Mutating a minibinder against an RNA 2',3'-cyclic phosphodiesterase

Our target is the RNA 2',3'-cyclic phosphodiesterase of an unclassified Mesosutterella, or possibly one domain of it.

Target sequence: MAIEEPLRAFIALCPEEETRRKIYKVSKQIECLQPNGKFRLTPANKLHMTLAFLGNISQEDRRKILLMLRTGSFPGSRFVLDRMGVFPKSGILWLGETDSSLSALAGQVRKELANIRIGYDKTPFRAHVTLARNWRLPAPVIKFKPIVWDYGAPCLVLSIPDGRGRRNYLRIKSE

Starting minibinder: GRTSSELFDDVFPENADPSESFEERFARISAEARREGELGKFRALMRLVAPFLPAEEAAVVRAWLQ

Here is the predicted structure of the unmutated complex.
């Protein structure tokens, strides 16, 4: 079997420290309410919102993508995480937005990838931040203060297998 | 103890201490990987990512890999 071990890439919004802390606080509330659950929380340093999944990319693709993200029209803006849900088939607990305001940004990213002939996963975009995996419970009923997320340009992230069934992330910086 | 996965994250922090160069940070963390008995897995991770690092960082990692 050729393990599909190659680095997998995605383009994402990665929260700044304050936003990350607010999101993780929601995760900790959930953990406190479900202390015997067998789910796994996303570590704080891995919290993100994927805009496009790229899969395996080459060095040349990496260079093209970084140039695209640097020179493309991706102005900063803001949105609000105010909704919680579950993807039951995949066992994912998530935090998301009611207003679907990020659909335009995700569409622009996908359009620019197509313009530079870089493939991406065509699954329809569903804005979400994964809070936990292996979630086998109903969606929690909790109240949390909506989280305003001020974001800048998207970043390219490599997902690296760690040899233990999990993945490390490398946020790629140019030059 | 610290796993190779945790050590990997420390090599590439979101906000690096500007008083510590990449070479200094990498040397410190690779030494910790040896002390923790995680050197084999840590080397494997570094081998996978070296081609994707900036040239100066890649050079440090490649020299360390041999």
């Amino acid at each position: 079997m050729a393990i599909e071990e190659p680095l997998r890439a995605f383009i994402a919004l990665c929260p700044e420290e304050e936003t990350r802390r607010k999101i993780y606080k929601v995760s900790k509330q959930i953990e406190c309410l479900q202390p015997n659950g067998k789910f796994r929380l996303t570590p704080a340093n891995k919290l993100h919102m994927t805009l496009a999944f790229l899969g395996n990319i080459s060095q040349e693709d990496r260079r093209k993508i970084l140039l695209m993200l640097r020179t493309g029209s991706f102005p900063g803006s803001r949105f609000v995480l105010d909704r919680m849900g579950v993807f039951p088939k995949s066992g994912i607990l998530w935090l998301g937005e009611t207003d679907s305001s990020l659909s335009a940004l995700a569409g622009q990213v996908r359009k620019e990838l197509a313009n530079i002939r870089i493939g991406y996963d065509k699954t329809p975009f569903r804005a979400h931040v994964t809070l936990a995996r292996n979630w086998r419970l109903p969606a929690p009923v909790i109240k949390f203060k909506p989280i305003v997320w001020d974001y800048g340009a998207p970043c390219l992230v490599l997902s690296i297998p760690d040899g233990r069934g999990r993945r490390n992330y490398l946020r790629i910086k140019s030059e | 103890g610290r796993t190779s996965s945790e050590l990997f994250d420390d090599v590439f922090p979101e906000n690096a201490d500007p008083s510590e160069s990449f070479e200094e940070r990498f040397a410190r963390i690779s030494a910790e990987a040896r002390r923790e008995g995680e050197l084999g897995k840590f080397r494997a991770l570094m081998r996978l990512v070296a081609p994707f690092l900036p040239a100066e960082e890649a050079a440090v990692v490649r020299a360390w890999l041999q």

Every structure and binding outcome here is a computational prediction, not a measurement.

We begin with F8M, in the binder's first helix, where phenylalanine rests against the target's I160 and N168. This design comes out far behind the start in the prediction. It has no reliable bound arrangement, so we can only infer that flexible methionine is a poor substitute for a broad, rigid ring.

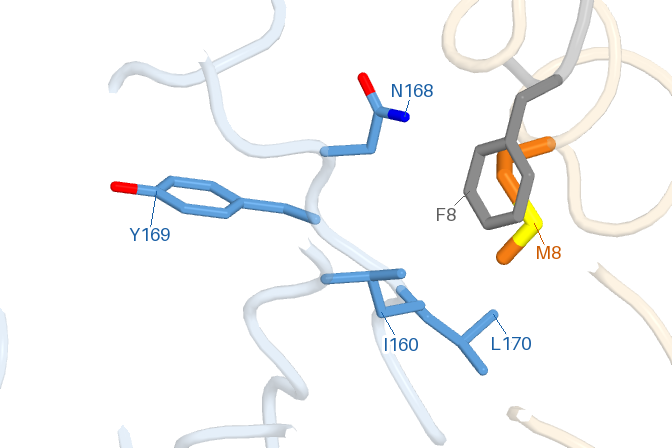
F8M near the target's I160, N168 and L170, with the old side chain gray, the new one orange and target residues blue. Dashes in these pictures mark polar contacts in a single prediction; the text follows the consensus of the predictions, so the two can differ.

Next is K41Y, in the third helix, where lysine lies against the target's R164, positive beside positive. The mutation is predicted to boost binding, and this becomes the working design. Tyrosine contacts the target's M1 and R164, probably keeping the packing while removing the repulsion.

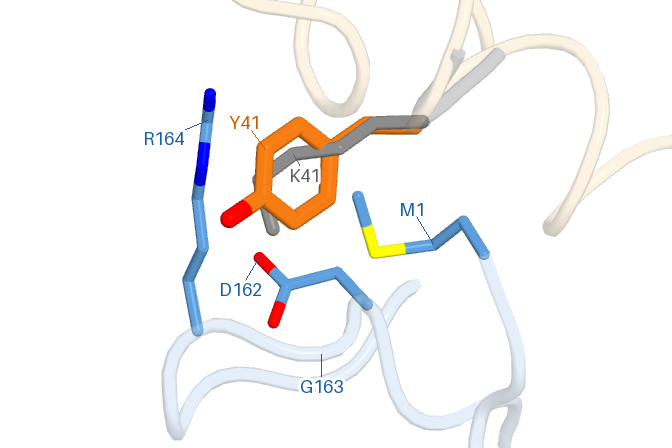
K41Y with the target's M1 and R164.

Now we pair S5T with E38Q. The binder's S5 hydrogen-bonds to the target's D162 and N168, and its E38 forms a salt bridge with R164. Together the mutations are expected to hurt badly, and no dependable complex emerges. Glutamine gives up the charge, and threonine's methyl may crowd the hydrogen bonds, but we cannot separate the two.

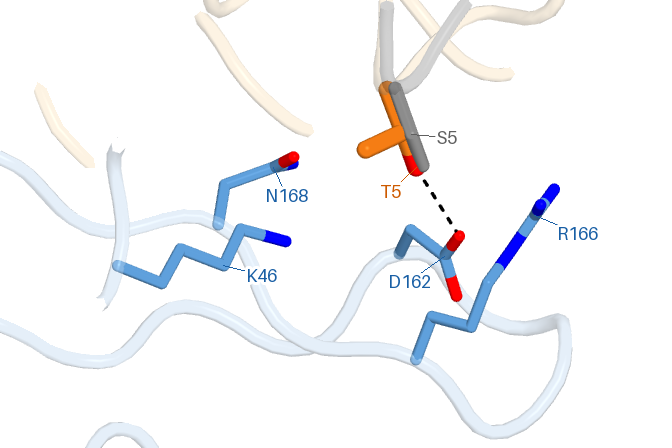
S5T with the target's D162, R166 and N168.

Our next design combines L45Q and P54D. The binder's L45 leans on the target's D162, while its loop residue P54 only grazes K173, S174 and E175. The pair comes out ahead in the prediction, and both join the working design. The binder's Q45 nestles against the target's I160 and D162 and hydrogen-bonds to N168 and the backbone of P161, whereas D54 merely brushes the target's R62. An amide plausibly suits this polar spot better than leucine, though the credit stays shared.

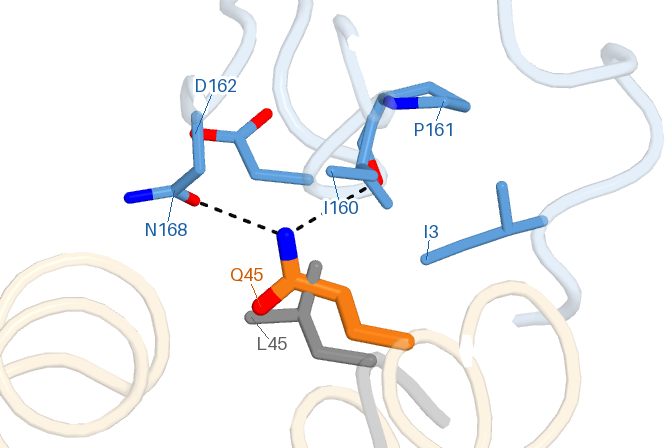
L45Q among the target's I160, P161, D162 and N168.

Then come E38S, G40D, Y41F and L53K together. The binder's E38 pairs with the target's R164, and Y41 lies against G163 and R164. Its G40 skims the target's M1, and L53 skims R62 and L170. Predicted binding is greatly diminished, with no trustworthy placement on the target. Losing the salt bridge is one candidate, but the missing hydroxyl or the added charges could also matter.

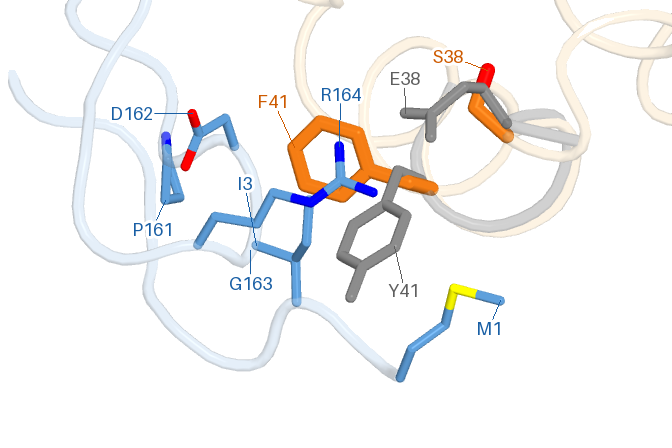
Y41F and E38S laid onto the earlier design's pose, near the target's G163 and R164.

F12W enlarges a first-helix ring that sits on the target's L170. The prediction is essentially unchanged, so we keep phenylalanine. Tryptophan meets the same leucine, and its extra surface apparently finds nothing more to do.

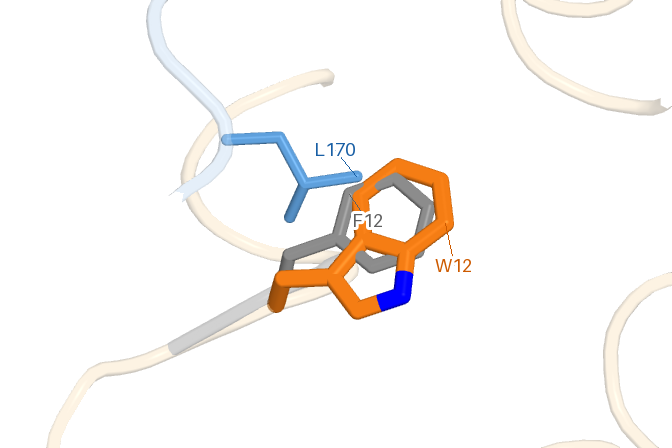
F12W beside the target's L170.

With Q45F we replace the amide that touches the target's I160 and D162 and hydrogen-bonds to P161 and N168. This design falls far behind in the prediction. Phenylalanine contacts all those residues but cannot make the side-chain hydrogen bonds. The pocket seems to value polar partnering over bulk.

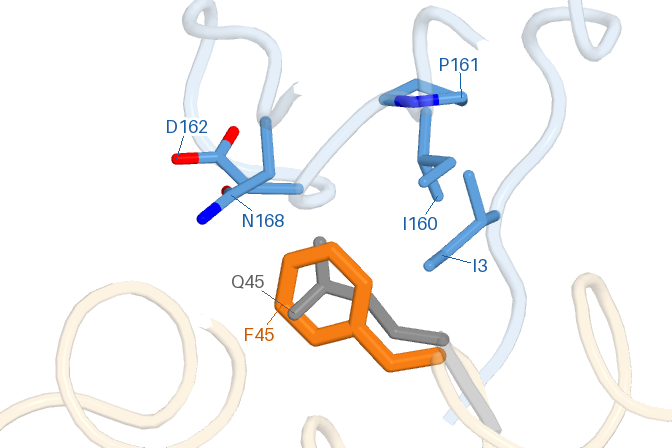
Q45F among the target's I160, P161, D162 and N168.

Consider E14V with V49I. The binder's E14, in a loop, forms salt bridges with the target's R20 and R171, and its V49 touches I160. The combination is expected to hurt, and we set it aside. Isoleucine reaches the target's L170 as well, but valine hardly meets the arginines, and the binder's Q45 loses its hydrogen bond to P161. Either loss might contribute.

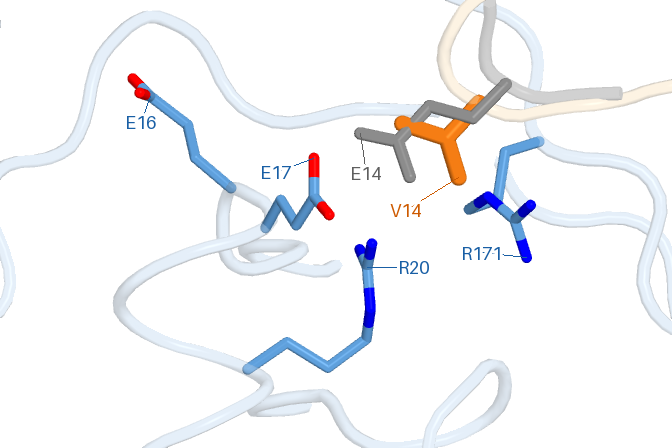
E14V near the target's R20 and R171.

E38L, on its own, changes the glutamate paired with the target's R164. It is predicted to diminish binding. Leucine finds no lasting partner, and the binder's Y41 also loses touch with R164. The salt bridge probably helps hold this end of the helix against the target's loop.

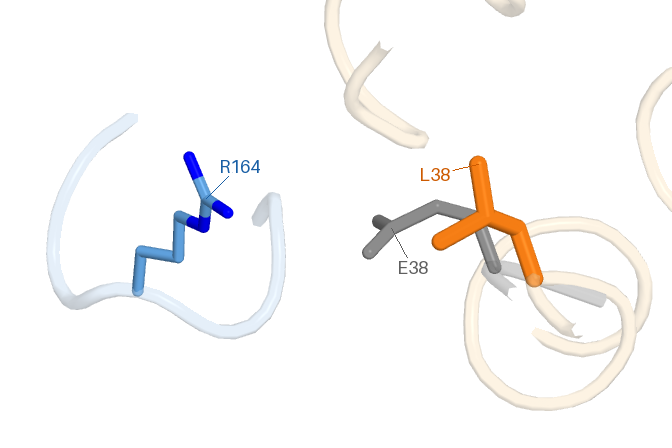
E38L beside the target's R164.

Next, E38R reverses that same charge facing R164, while P51I replaces a proline whose backbone hydrogen-bonds to the target's Q59. In the prediction, the pair comes out behind. Isoleucine keeps the hydrogen bond and adds packing on Q59, but the binder's R38 now faces another positive charge, and Y41 again parts from R164. Repulsion is a likely cause, although P51I is not tested alone.

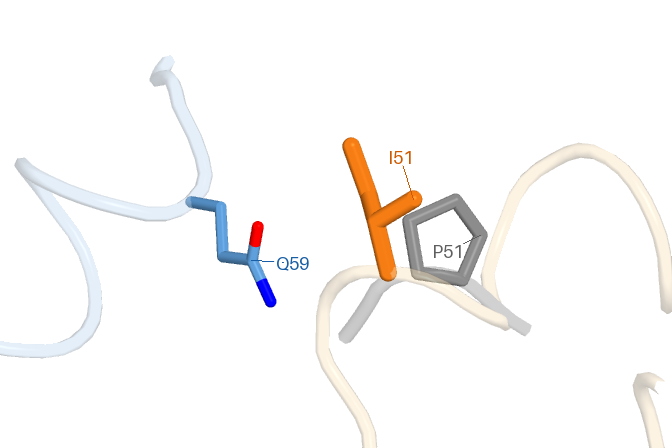
P51I beside the target's Q59.

Y41E puts an acid in place of the ring lying on the target's G163 and R164. We expect this to hurt severely, going by the prediction. Rather than pairing with R164, glutamate just grazes G163 and D162. It gives up the ring's packing and may be repelled by that aspartate.

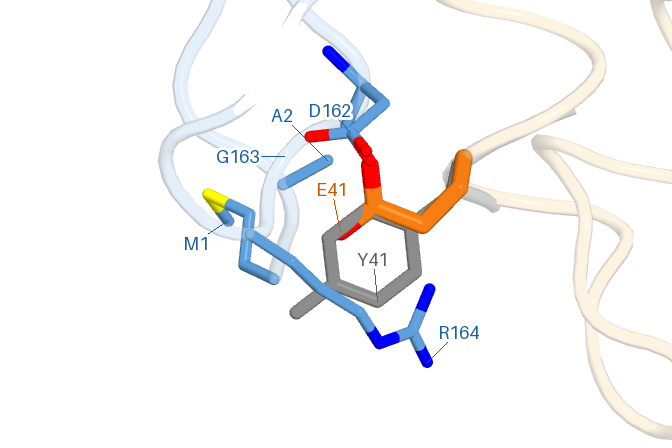
Y41E near the target's D162, G163 and R164.

Now E36S accompanies V49I. The binder's E36, in the second helix, has no persistent target contact, and V49 touches the target's I160. Predicted binding stays about level, and the working design stands. Serine is likewise unengaged, while isoleucine again adds L170, a contact that brings no evident gain here.

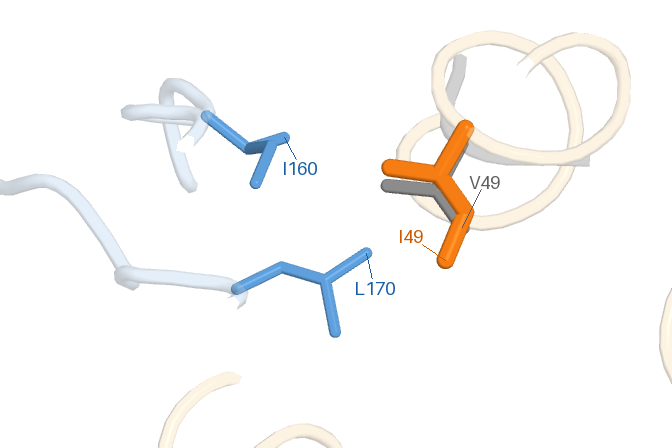
V49I with the target's I160 and L170.

A44W puts a large ring where a third-helix alanine touches the target's I3. The prediction scarcely moves, so alanine stays. Tryptophan extends to the target's P161, D162 and G163, but the binder's Q45 loses contact with I160. Perhaps the gain and loss cancel.

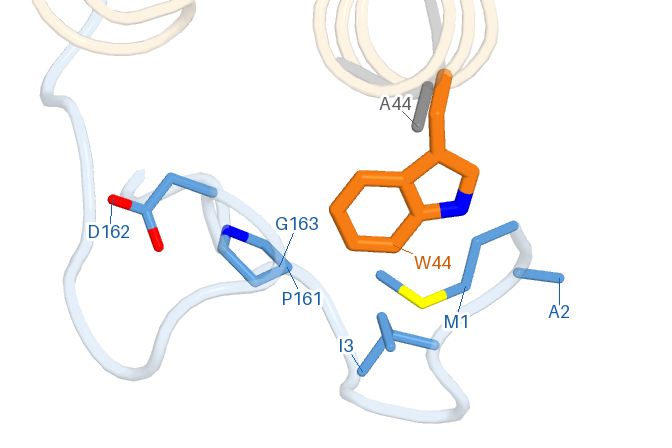
A44W with the target's I3, P161, D162 and G163.

We turn to V11L, P13A, E14V and V49I together. The binder's V11 and P13 have no regular target partners, E14 pairs with the target's R20 and R171, and V49 touches I160. This set is expected to help, and all of it enters the working design. Isoleucine spans the target's I160 and L170, valine only brushes R171, and L11 and A13 remain unengaged. The contacts do not explain the gain. Since E14V with V49I came out behind earlier, V11L and P13A appear to matter in this combination, perhaps by reshaping the binder's first helix and loop.

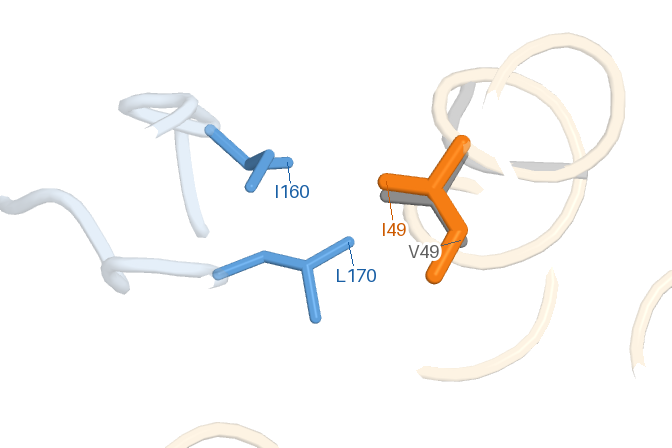
V49I between the target's I160 and L170.

Take D54L with R62H. The binder's D54 by now forms a salt bridge with the target's K173, while the binder's own R62, in its fourth helix, makes no sustained target contact. A large drop in binding is predicted. Leucine rests against the target's K173 and E175, and histidine stays unengaged. Elsewhere, the binder's S5 backbone and D9 lose hydrogen bonds to N168, and Q45 loses its bond to P161. Removing the salt bridge may shift the whole binder, though R62H could contribute.

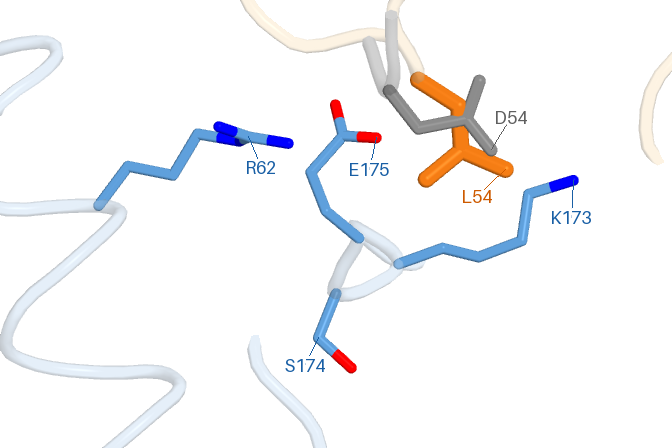
D54L near the target's K173 and E175.

The best design overall therefore carries V11L, P13A, E14V, K41Y, L45Q, V49I and P54D. It comes out far ahead of the start in the prediction, with a confidently modelled interface.

Final sequence: GRTSSELFDDLFAVNADPSESFEERFARISAEARREGELGYFRAQMRLIAPFLDAEEAAVVRAWLQ

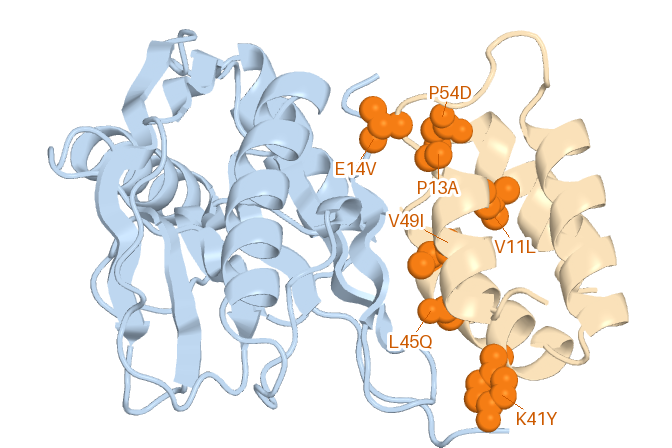
The whole final complex, with the target pale blue, the binder pale orange and side chains that differ from the start as orange spheres.

So what does this target want? The predictions favor hydrophobic cover for its I160 and L170, supplied by the binder's F8, F12 and I49, with a ring at position 8. Alongside sits a polar network: the binder's S5, D9 and Q45 hydrogen-bond to the target's N168, and Q45 also reaches the backbone of P161. At the target's R164, they favor an acid at binder position 38 and tyrosine at 41. An acid at 54, facing the target's K173, also seems useful, though it is never tested alone. The binder's F52 contacts the target's L7, R62 and L158 throughout, but no mutation probes it.

The predictions argue against positive charges facing the target's R164, an acid at binder position 41, and a hydrophobic ring in place of the amide at 45. Larger rings at 12 or 44 bring no predicted benefit, and the salt bridges from position 14 can be given up in the right combination.